Minibinder design against a Microcystis LynD/TruD winged helix-turn-helix-like domain

Target sequence: MFNQLDWNPAYSIETLEPNTVFFLSERESICFQEPLYYRLVRLIDGQRNLDEIIDILQLEFLQNQEINPNNPNSFAVIINYSLAIQKAIFQLYKQGFLLEKKELLPSNLAILCHHLQVSQSQAFERLS

Starting binder: HLLEYDVELEVDRKTKTVYIYDGDELLATVEAFIPEDADEDDEEVLEAALELALEAAESALFRAARLLRRRGARVRLSYRVRVR

Backbone model:
Amino acid sequence: MFNQLDWNPAYSIETLEPNTVFFLSERESICFQEPLYYRLVRLIDGQRNLDEIIDILQLEFLQNQEINPNNPNSFAVIINYSLAIQKAIFQLYKQGFLLEKKELLPSNLAILCHHLQVSQSQAFERLS
Amino acid sequence: HLLEYDVELEVDRKTKTVYIYDGDELLATVEAFIPEDADEDDEEVLEAALELALEAAESALFRAARLLRRRGARVRLSYRVRVR
């Protein structure tokens, strides 16, 4: 689905332990208190696809939660966590905080598109 | 000790959702994502979105089985897809 993900350079991203993420721009400031968003901010660096992101988070989850692999309920817990990661990524993408590689512009153009409320992907298409 | 999961993935066009069942127990749901600039009533848009939701559900199943096996569980996963 997503081949390479990276953050929209129109936002400055700040974090506060343990679960707080701010997306800051001149136009808006948005705060989330979400453990998954906090982890995703530190994990998504433009070098990982969706599968790699999910694999890393699931291994951390299993270690941190001490899930018993022989408990029948473990299957459902792991499935729901995988789906929660995918949902979080889709929500960040839907809101414009997260982009695919093909949608990225140099930071100065991305900031301008944000101020003018112009899609970066539409701007990229017009310049190519 | 073998853990057996006999999963049904039910694709429901009315609710725009994929349901993940183990027997009669609902384990999870995956809502189809439809972009805001797309027509929700467009059959091709809905079909593509449900196909992606189904792929997400299938991926979650295989990942869960694989992860449990890496932790020493003996897991047998079988599944089928039902379209409503």
């Amino acid at each position: 689905m997503f081949n390479q993900l990276d953050w929209n350079p129109a936002y400055s991203i700040e974090t506060l332990e343990p679960n707080t993420v701010f997306f800051l721009s001149e136009r808006e400031s948005i705060c989330f208190q979400e453990p998954l968003y906090y982890r995703l901010v530190r994990l998504i660096d433009g070098q990982r696809n969706l599968d790699e992101i999910i694999d890393i988070l699931q291994l951390e989850f299993l270690q941190n939660q001490e899930i018993n692999p022989n408990n029948p309920n473990s299957f459902a817990v792991i499935i729901n966590y995988s789906l929660a990661i995918q949902k979080a990524i889709f929500q960040l993408y839907k809101q414009g905080f997260l982009l695919e590689k093909k949608e990225l512009l140099p930071s100065n153009l991305a900031i301008l598109c944000h101020h003018l409320q112009v899609s970066q992907s539409q701007a990229f298409e017009r310049l190519s | 000790h073998l853990l057996e999961y006999d999963v049904e993935l039910e694709v429901d066009r009315k609710t725009k959702t994929v349901y993940i069942y183990d027997g009669d127990e609902l384990l999870a749901t995956v809502e189809a994502f439809i972009p805001e600039d797309a027509d929700e009533d467009d059959e091709e848009v809905l079909e593509a979105a449900l196909e992606l939701a189904l792929e997400a559900a299938e991926s979650a199943l295989f990942r869960a089985a694989r992860l449990l096996r890496r932790r020493g569980a003996r897991v047998r996963l079988s599944y089928r897809v039902r379209v409503r």

The target comes from a Microcystis LynD/TruD winged helix-turn-helix-like domain-containing protein. Its site is mostly helical, with a hydrophobic patch (F75, I78, I79, L83), a polar stretch (D51, D55, Q58) and a loop around P69. The binder meets it with helix 1 and neighbouring strands and loops. All structures and binding outcomes here are computed, not measured. Each mutant is compared with the working design, the best binder so far.

1. Binder Y5, in strand 1, packs on target F75 and hydrogen-bonds to the backbone of target P72. What does Y5F do? Predicted binding is unchanged, so Y5 stays. Phenylalanine loses the hydrogen bond but lies against both residues, suggesting that the hydroxyl is dispensable.

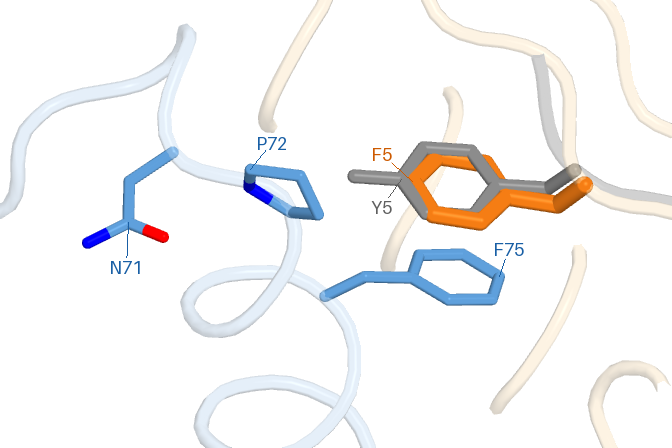
Y5F near target N71, P72 and F75, with the old side chain gray, the new one orange and target residues blue. The close-ups each come from a single predicted structure, whose polar contacts are dashed; the text follows the consensus of the predictions, so the two can differ.

2. Binder A64, in helix 1, rests on target F75 and I78. How does A64S fare? It is predicted to stabilize the complex and joins the working design. Serine keeps that packing, reaches target I79, and hydrogen-bonds to target Q58 and the I79 backbone. A small hydroxyl probably suits this border between hydrophobic and polar surfaces.

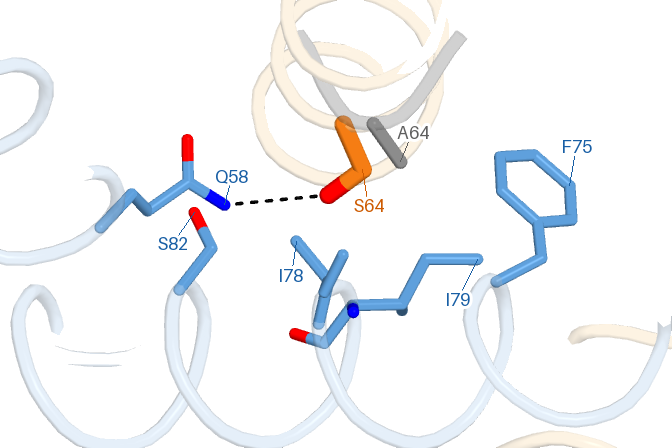
A64S among target Q58, F75, I78, I79 and S82.

3. Binder Y5 and helix residue L61 both touch target F75, while binder R63 forms salt bridges with target D51 and D55. What follows from Y5M, L61M and R63Y together? Predicted binding is reduced, and the mutant is dropped. M5 loses the P72 hydrogen bond, M61 only grazes the target, and Y63 trades its salt bridges for a hydrogen bond to D51. Lost charge pairing may contribute, but no substitution is tested alone.

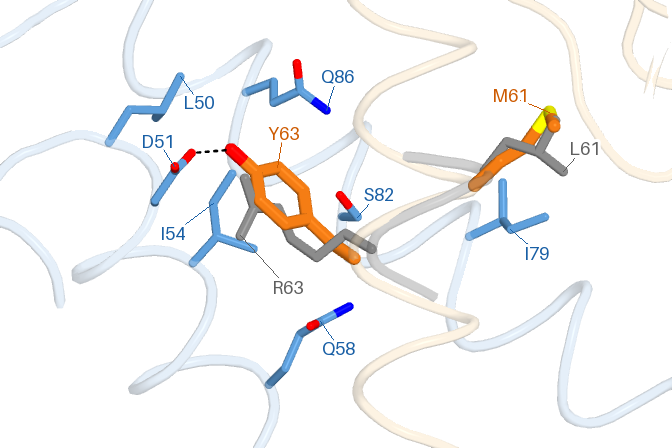
R63Y and L61M near target D51, I54, Q58 and I79.

4. Binder L68, late in helix 1, contacts target P69, F75 and I78. Does L68M make a difference? Predicted binding holds steady, and leucine remains. Methionine gives up P69 but still covers F75 and I78, which appears to be enough.

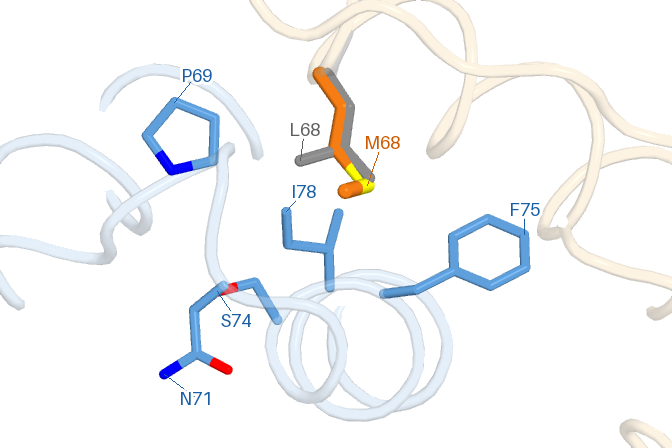
L68M beside target P69, F75 and I78.

5. In strand 1, binder L3 touches target N70 and binder Y5 touches target P72 and F75, while helix residue A65 skims F75. What happens with L3R, Y5D and A65K? The combination is predicted to destabilize the complex and is discarded. R3 takes over the P72 backbone hydrogen bond, and D5 and K65 lie against F75. Charges may sit poorly beside that nonpolar ring, though their separate effects are unknown.

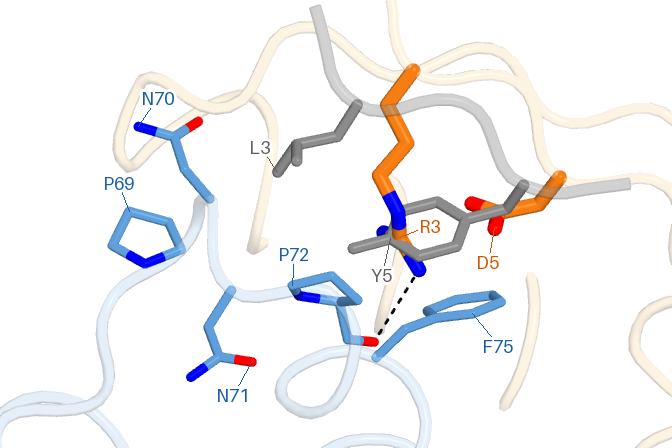
L3R and Y5D near target N70, P72 and F75.

6. Binder F33, in a loop, packs on target F90. What is the effect of F33L? Predicted binding stays level, so the working design keeps F33. Leucine also reaches F90, implying that this contact needs no aromatic ring.

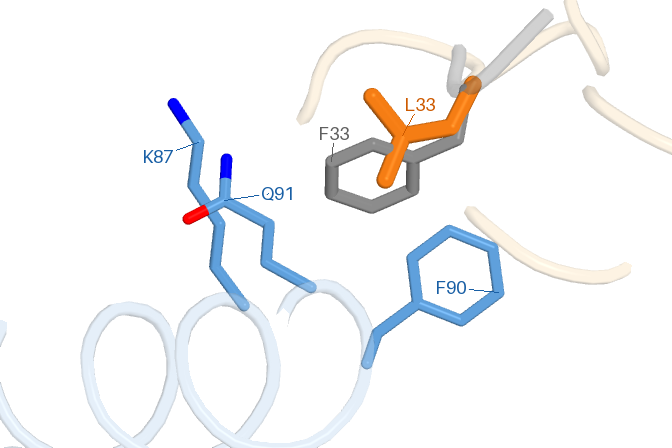
F33L near target K87, F90 and Q91.

7. Binder L61 leans on target F75 from helix 1. What comes of L61V? Predicted binding is improved, and valine is carried forward. V61 only brushes target F75 and I79, but binder V7 now packs on F75. The shorter side chain may let its neighbours settle around the ring, room that the longer methionine of mutant 3 might not leave.

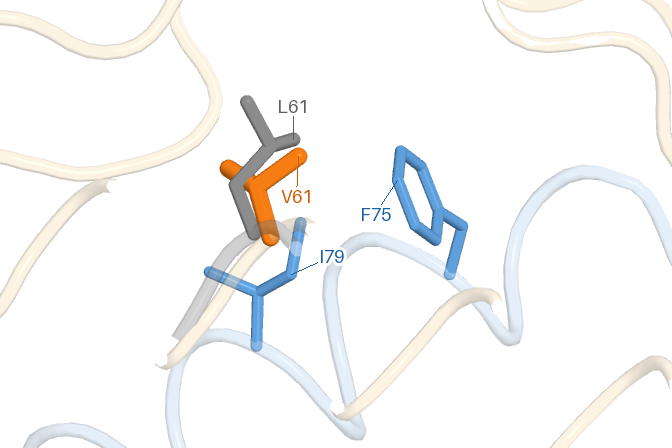
L61V beside target F75 and I79.

8. Binder L67, in helix 1, packs against target Q58, L59, L62 and I78. How does L67N compare? Predicted binding is about the same, and L67 stays. Asparagine retains L59 and hydrogen-bonds to target D55 and Q58, while binder R70 gains a salt bridge with D55. The polar gains seem to offset the lost hydrophobic packing.

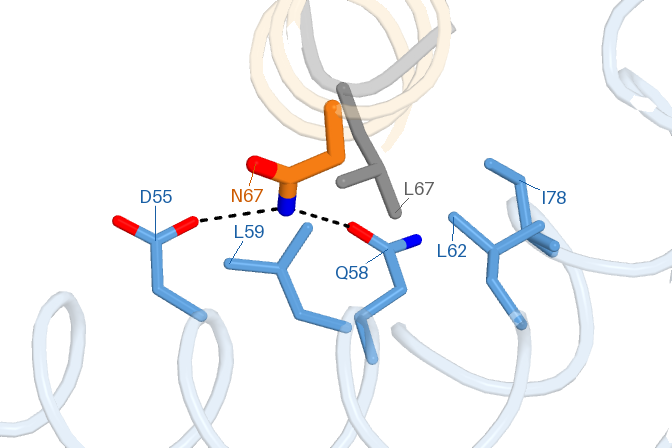
L67N among target D55, Q58, L59, L62 and I78.

9. Binder L3 touches target N70, binder V30 in strand 3 packs on target L83, and the backbone of helix residue A56 hydrogen-bonds to target Q86. What do L3F, V30T and A56G do together? Predicted binding is sharply reduced, and the mutant is rejected. No reliable pose emerges, so contacts cannot explain the loss. Added bulk at 3, polarity at 30 and flexibility at 56 are all possible contributors.

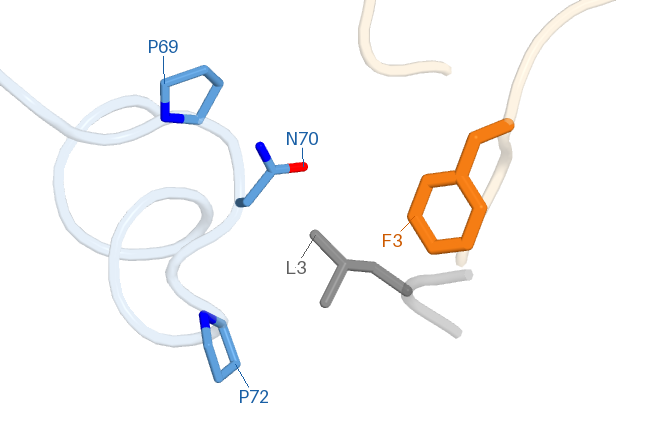
L3F, laid onto the working design's pose, near target P69, N70 and P72.

10. Binder S59, in helix 1, grazes target Q86, binder R63 pairs with target D51 and D55, and loop residue A73 touches target P69. What results from S59Q, R63W and A73N? They are predicted to destabilize the complex and are not kept. W63 lies against target L50, I54 and Q86 and hydrogen-bonds to D51, while Q59 and N73 make only faint contact. Binder L3, Y5 and V7 all lose interactions. As in mutant 3, a bulky ring at 63 may disturb the fit, but it is not tested alone.

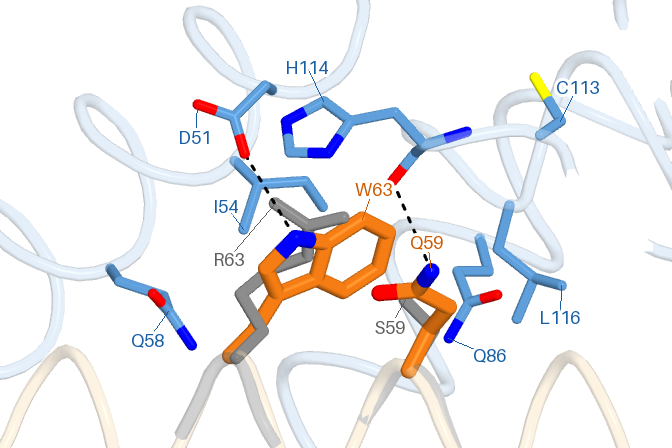
R63W and S59Q near target D51, I54, Q58 and Q86, with the old binder laid onto the new pose.

11. Binder L52, in helix 1, has no lasting contact with the target. Does L52G matter? Predicted binding is unchanged, and leucine is retained. Glycine makes no steady contact either, so there is apparently little to lose in this pose.

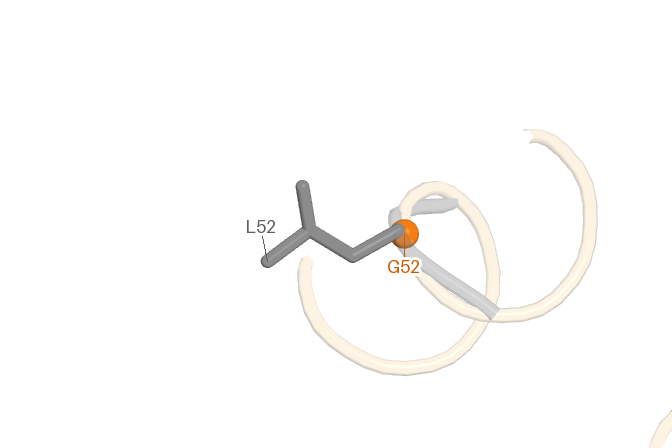
L52G, with no target residue close enough to draw.

12. Binder A56 hydrogen-bonds through its backbone to target Q86. What does A56T bring? Predicted binding is much as before, leaving alanine in place. Threonine loses that bond and only skims target L83 and Q86, so the bond seems to count for little.

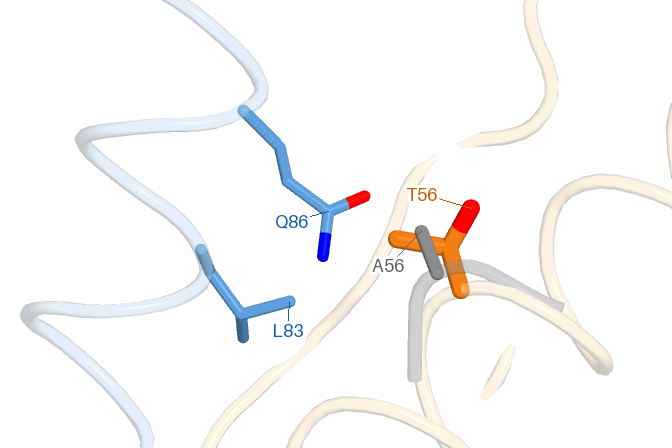
A56T beside target L83 and Q86.

13. Binder F33 now touches both target F90 and K94. How does F33Y perform? It leaves predicted binding unchanged and is not adopted. Tyrosine makes the same contacts, and its hydroxyl finds no evident partner.

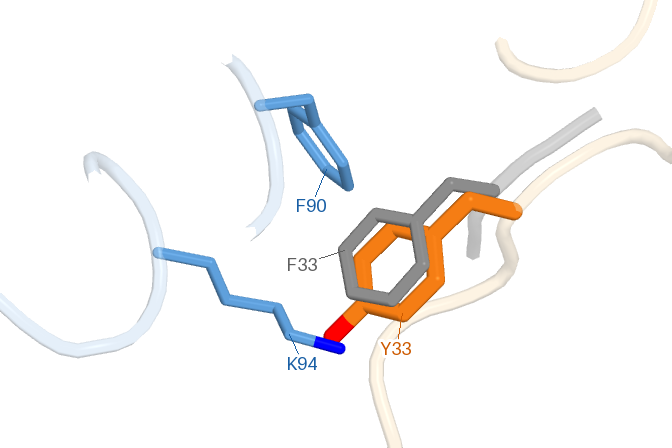
F33Y beside target F90 and K94.

14. Along helix 1, binder S59 grazes target Q86, binder R63 pairs with target D51 and D55, and binder L67 packs on target Q58, L59, L62 and I78. What about S59R, R63S and L67N together? This mutant is predicted to stabilize the complex and becomes the working design. The pose shifts. R59 takes over the D51 salt bridge and lies along target L50, I54 and Q86. S63 hydrogen-bonds to target Q58 and S82, N67 to D55 and Q58, and binder R70 pairs with D55. Since L67N alone was neutral, the gain probably involves moving the arginine one helical turn and leaving a small polar residue behind.

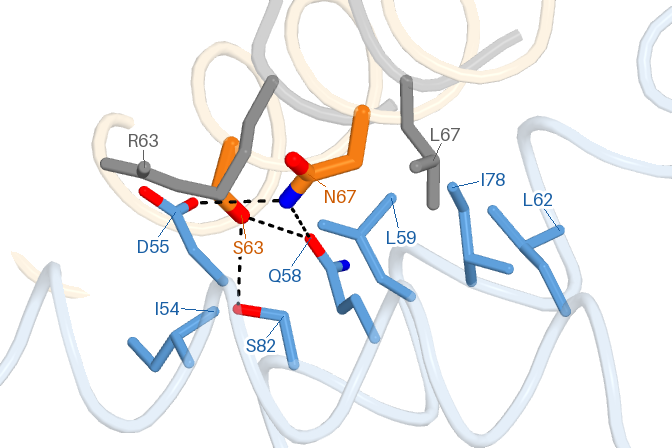
L67N and R63S near target D55, Q58, L59 and S82.

15. Binder A65, in helix 1, lies just within reach of target F75. What does A65L change? Predicted binding is unaffected, so alanine stays. Leucine makes equally faint contact, suggesting that its extra bulk misses the patch.

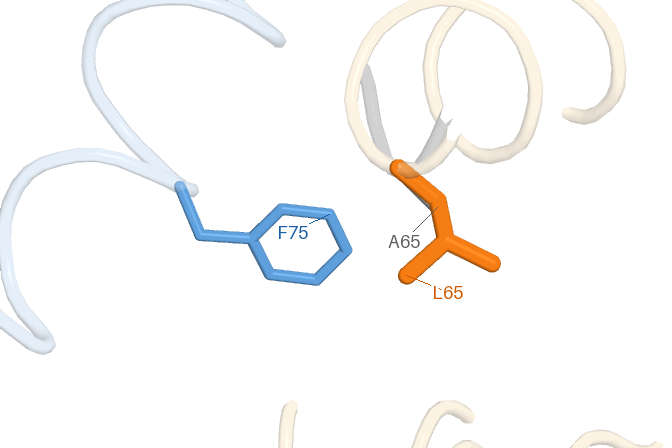
A65L near target F75.

16. In helix 1, binder E51 touches target N108, the backbone of binder A56 bonds to target Q86, and binder R66 pairs with target D55. How do E51M, A56G and R66K fare? Predicted binding is essentially unchanged, and none is kept. M51 loses contact and binder S63 loses its bond to target S82, but G56 preserves the backbone bond and K66 the salt bridge. Glycine's tolerance here hints that L3F or V30T harmed mutant 9, although the background differs.

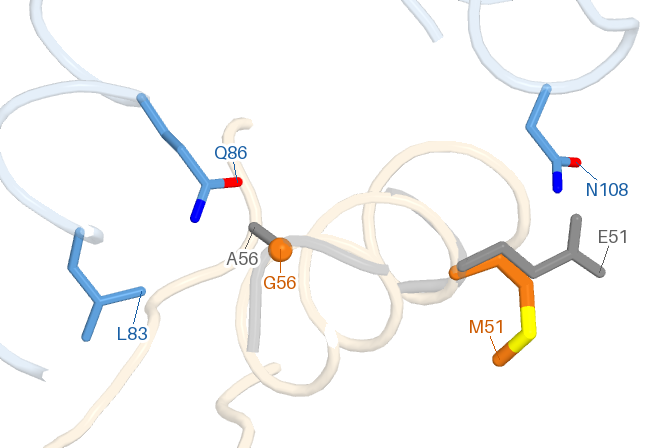
A56G and E51M near target L83, Q86 and N108.

17. Binder L27, in strand 3, packs on target F75 and A76 and bonds through its backbone to target N80. Binder F33 touches target F90 and K94, and helix residue R71 touches target L59, L62 and P69. What do L27A, F33M and R71E do? Predicted binding remains similar, and the working design stands. A27 loses F75 but keeps the rest, M33 retains F90, and E71 maintains its packing and adds a hydrogen bond to target Q63. These positions seem tolerant, though gains and losses could cancel.

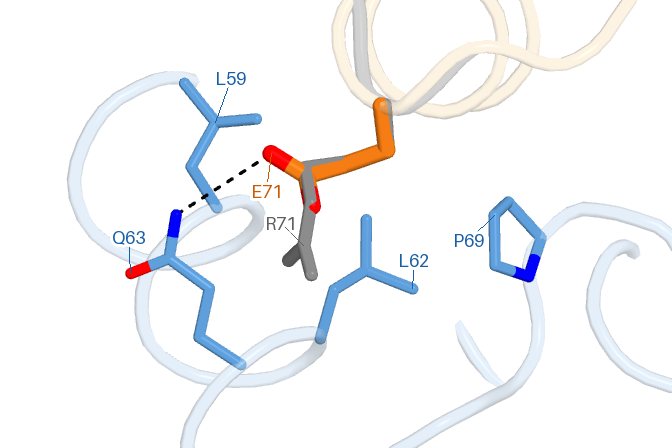
R71E among target L59, L62, Q63 and P69.

The best design is mutant 14, which carries S59R, L61V, R63S, A64S and L67N. Its modelled interface is confident, and its predicted binding is greatly improved over the start.

Final binder: HLLEYDVELEVDRKTKTVYIYDGDELLATVEAFIPEDADEDDEEVLEAALELALEAAERAVFSSARNLRRRGARVRLSYRVRVR

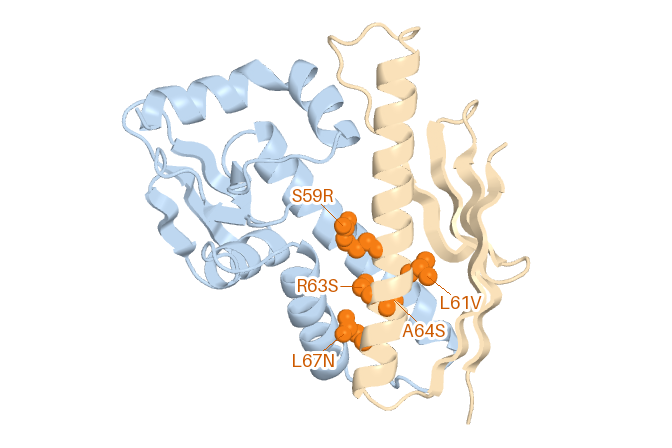
The final complex, with the target pale blue, the binder pale orange and the substituted side chains as orange spheres.

The predictions favor a binder that covers the target's hydrophobic patch and matches the polar stretch beside it. Nonpolar side chains at binder positions 5, 7, 27 and 68 surround target F75, with a compact valine nearby at 61, while binder V30 and A60 cover target L83. Small hydroxyl side chains at 63 and 64, with asparagine at 67, hydrogen-bond to target Q58. Positive residues at 59, 66 and 70 meet target D51 and D55. Position 33 accepts various hydrophobic side chains against target F90.

The predictions argue against aromatic bulk at 63, charges crowded around target F75, and combining L3F, V30T and A56G, though each warning rests on mutants with several substitutions.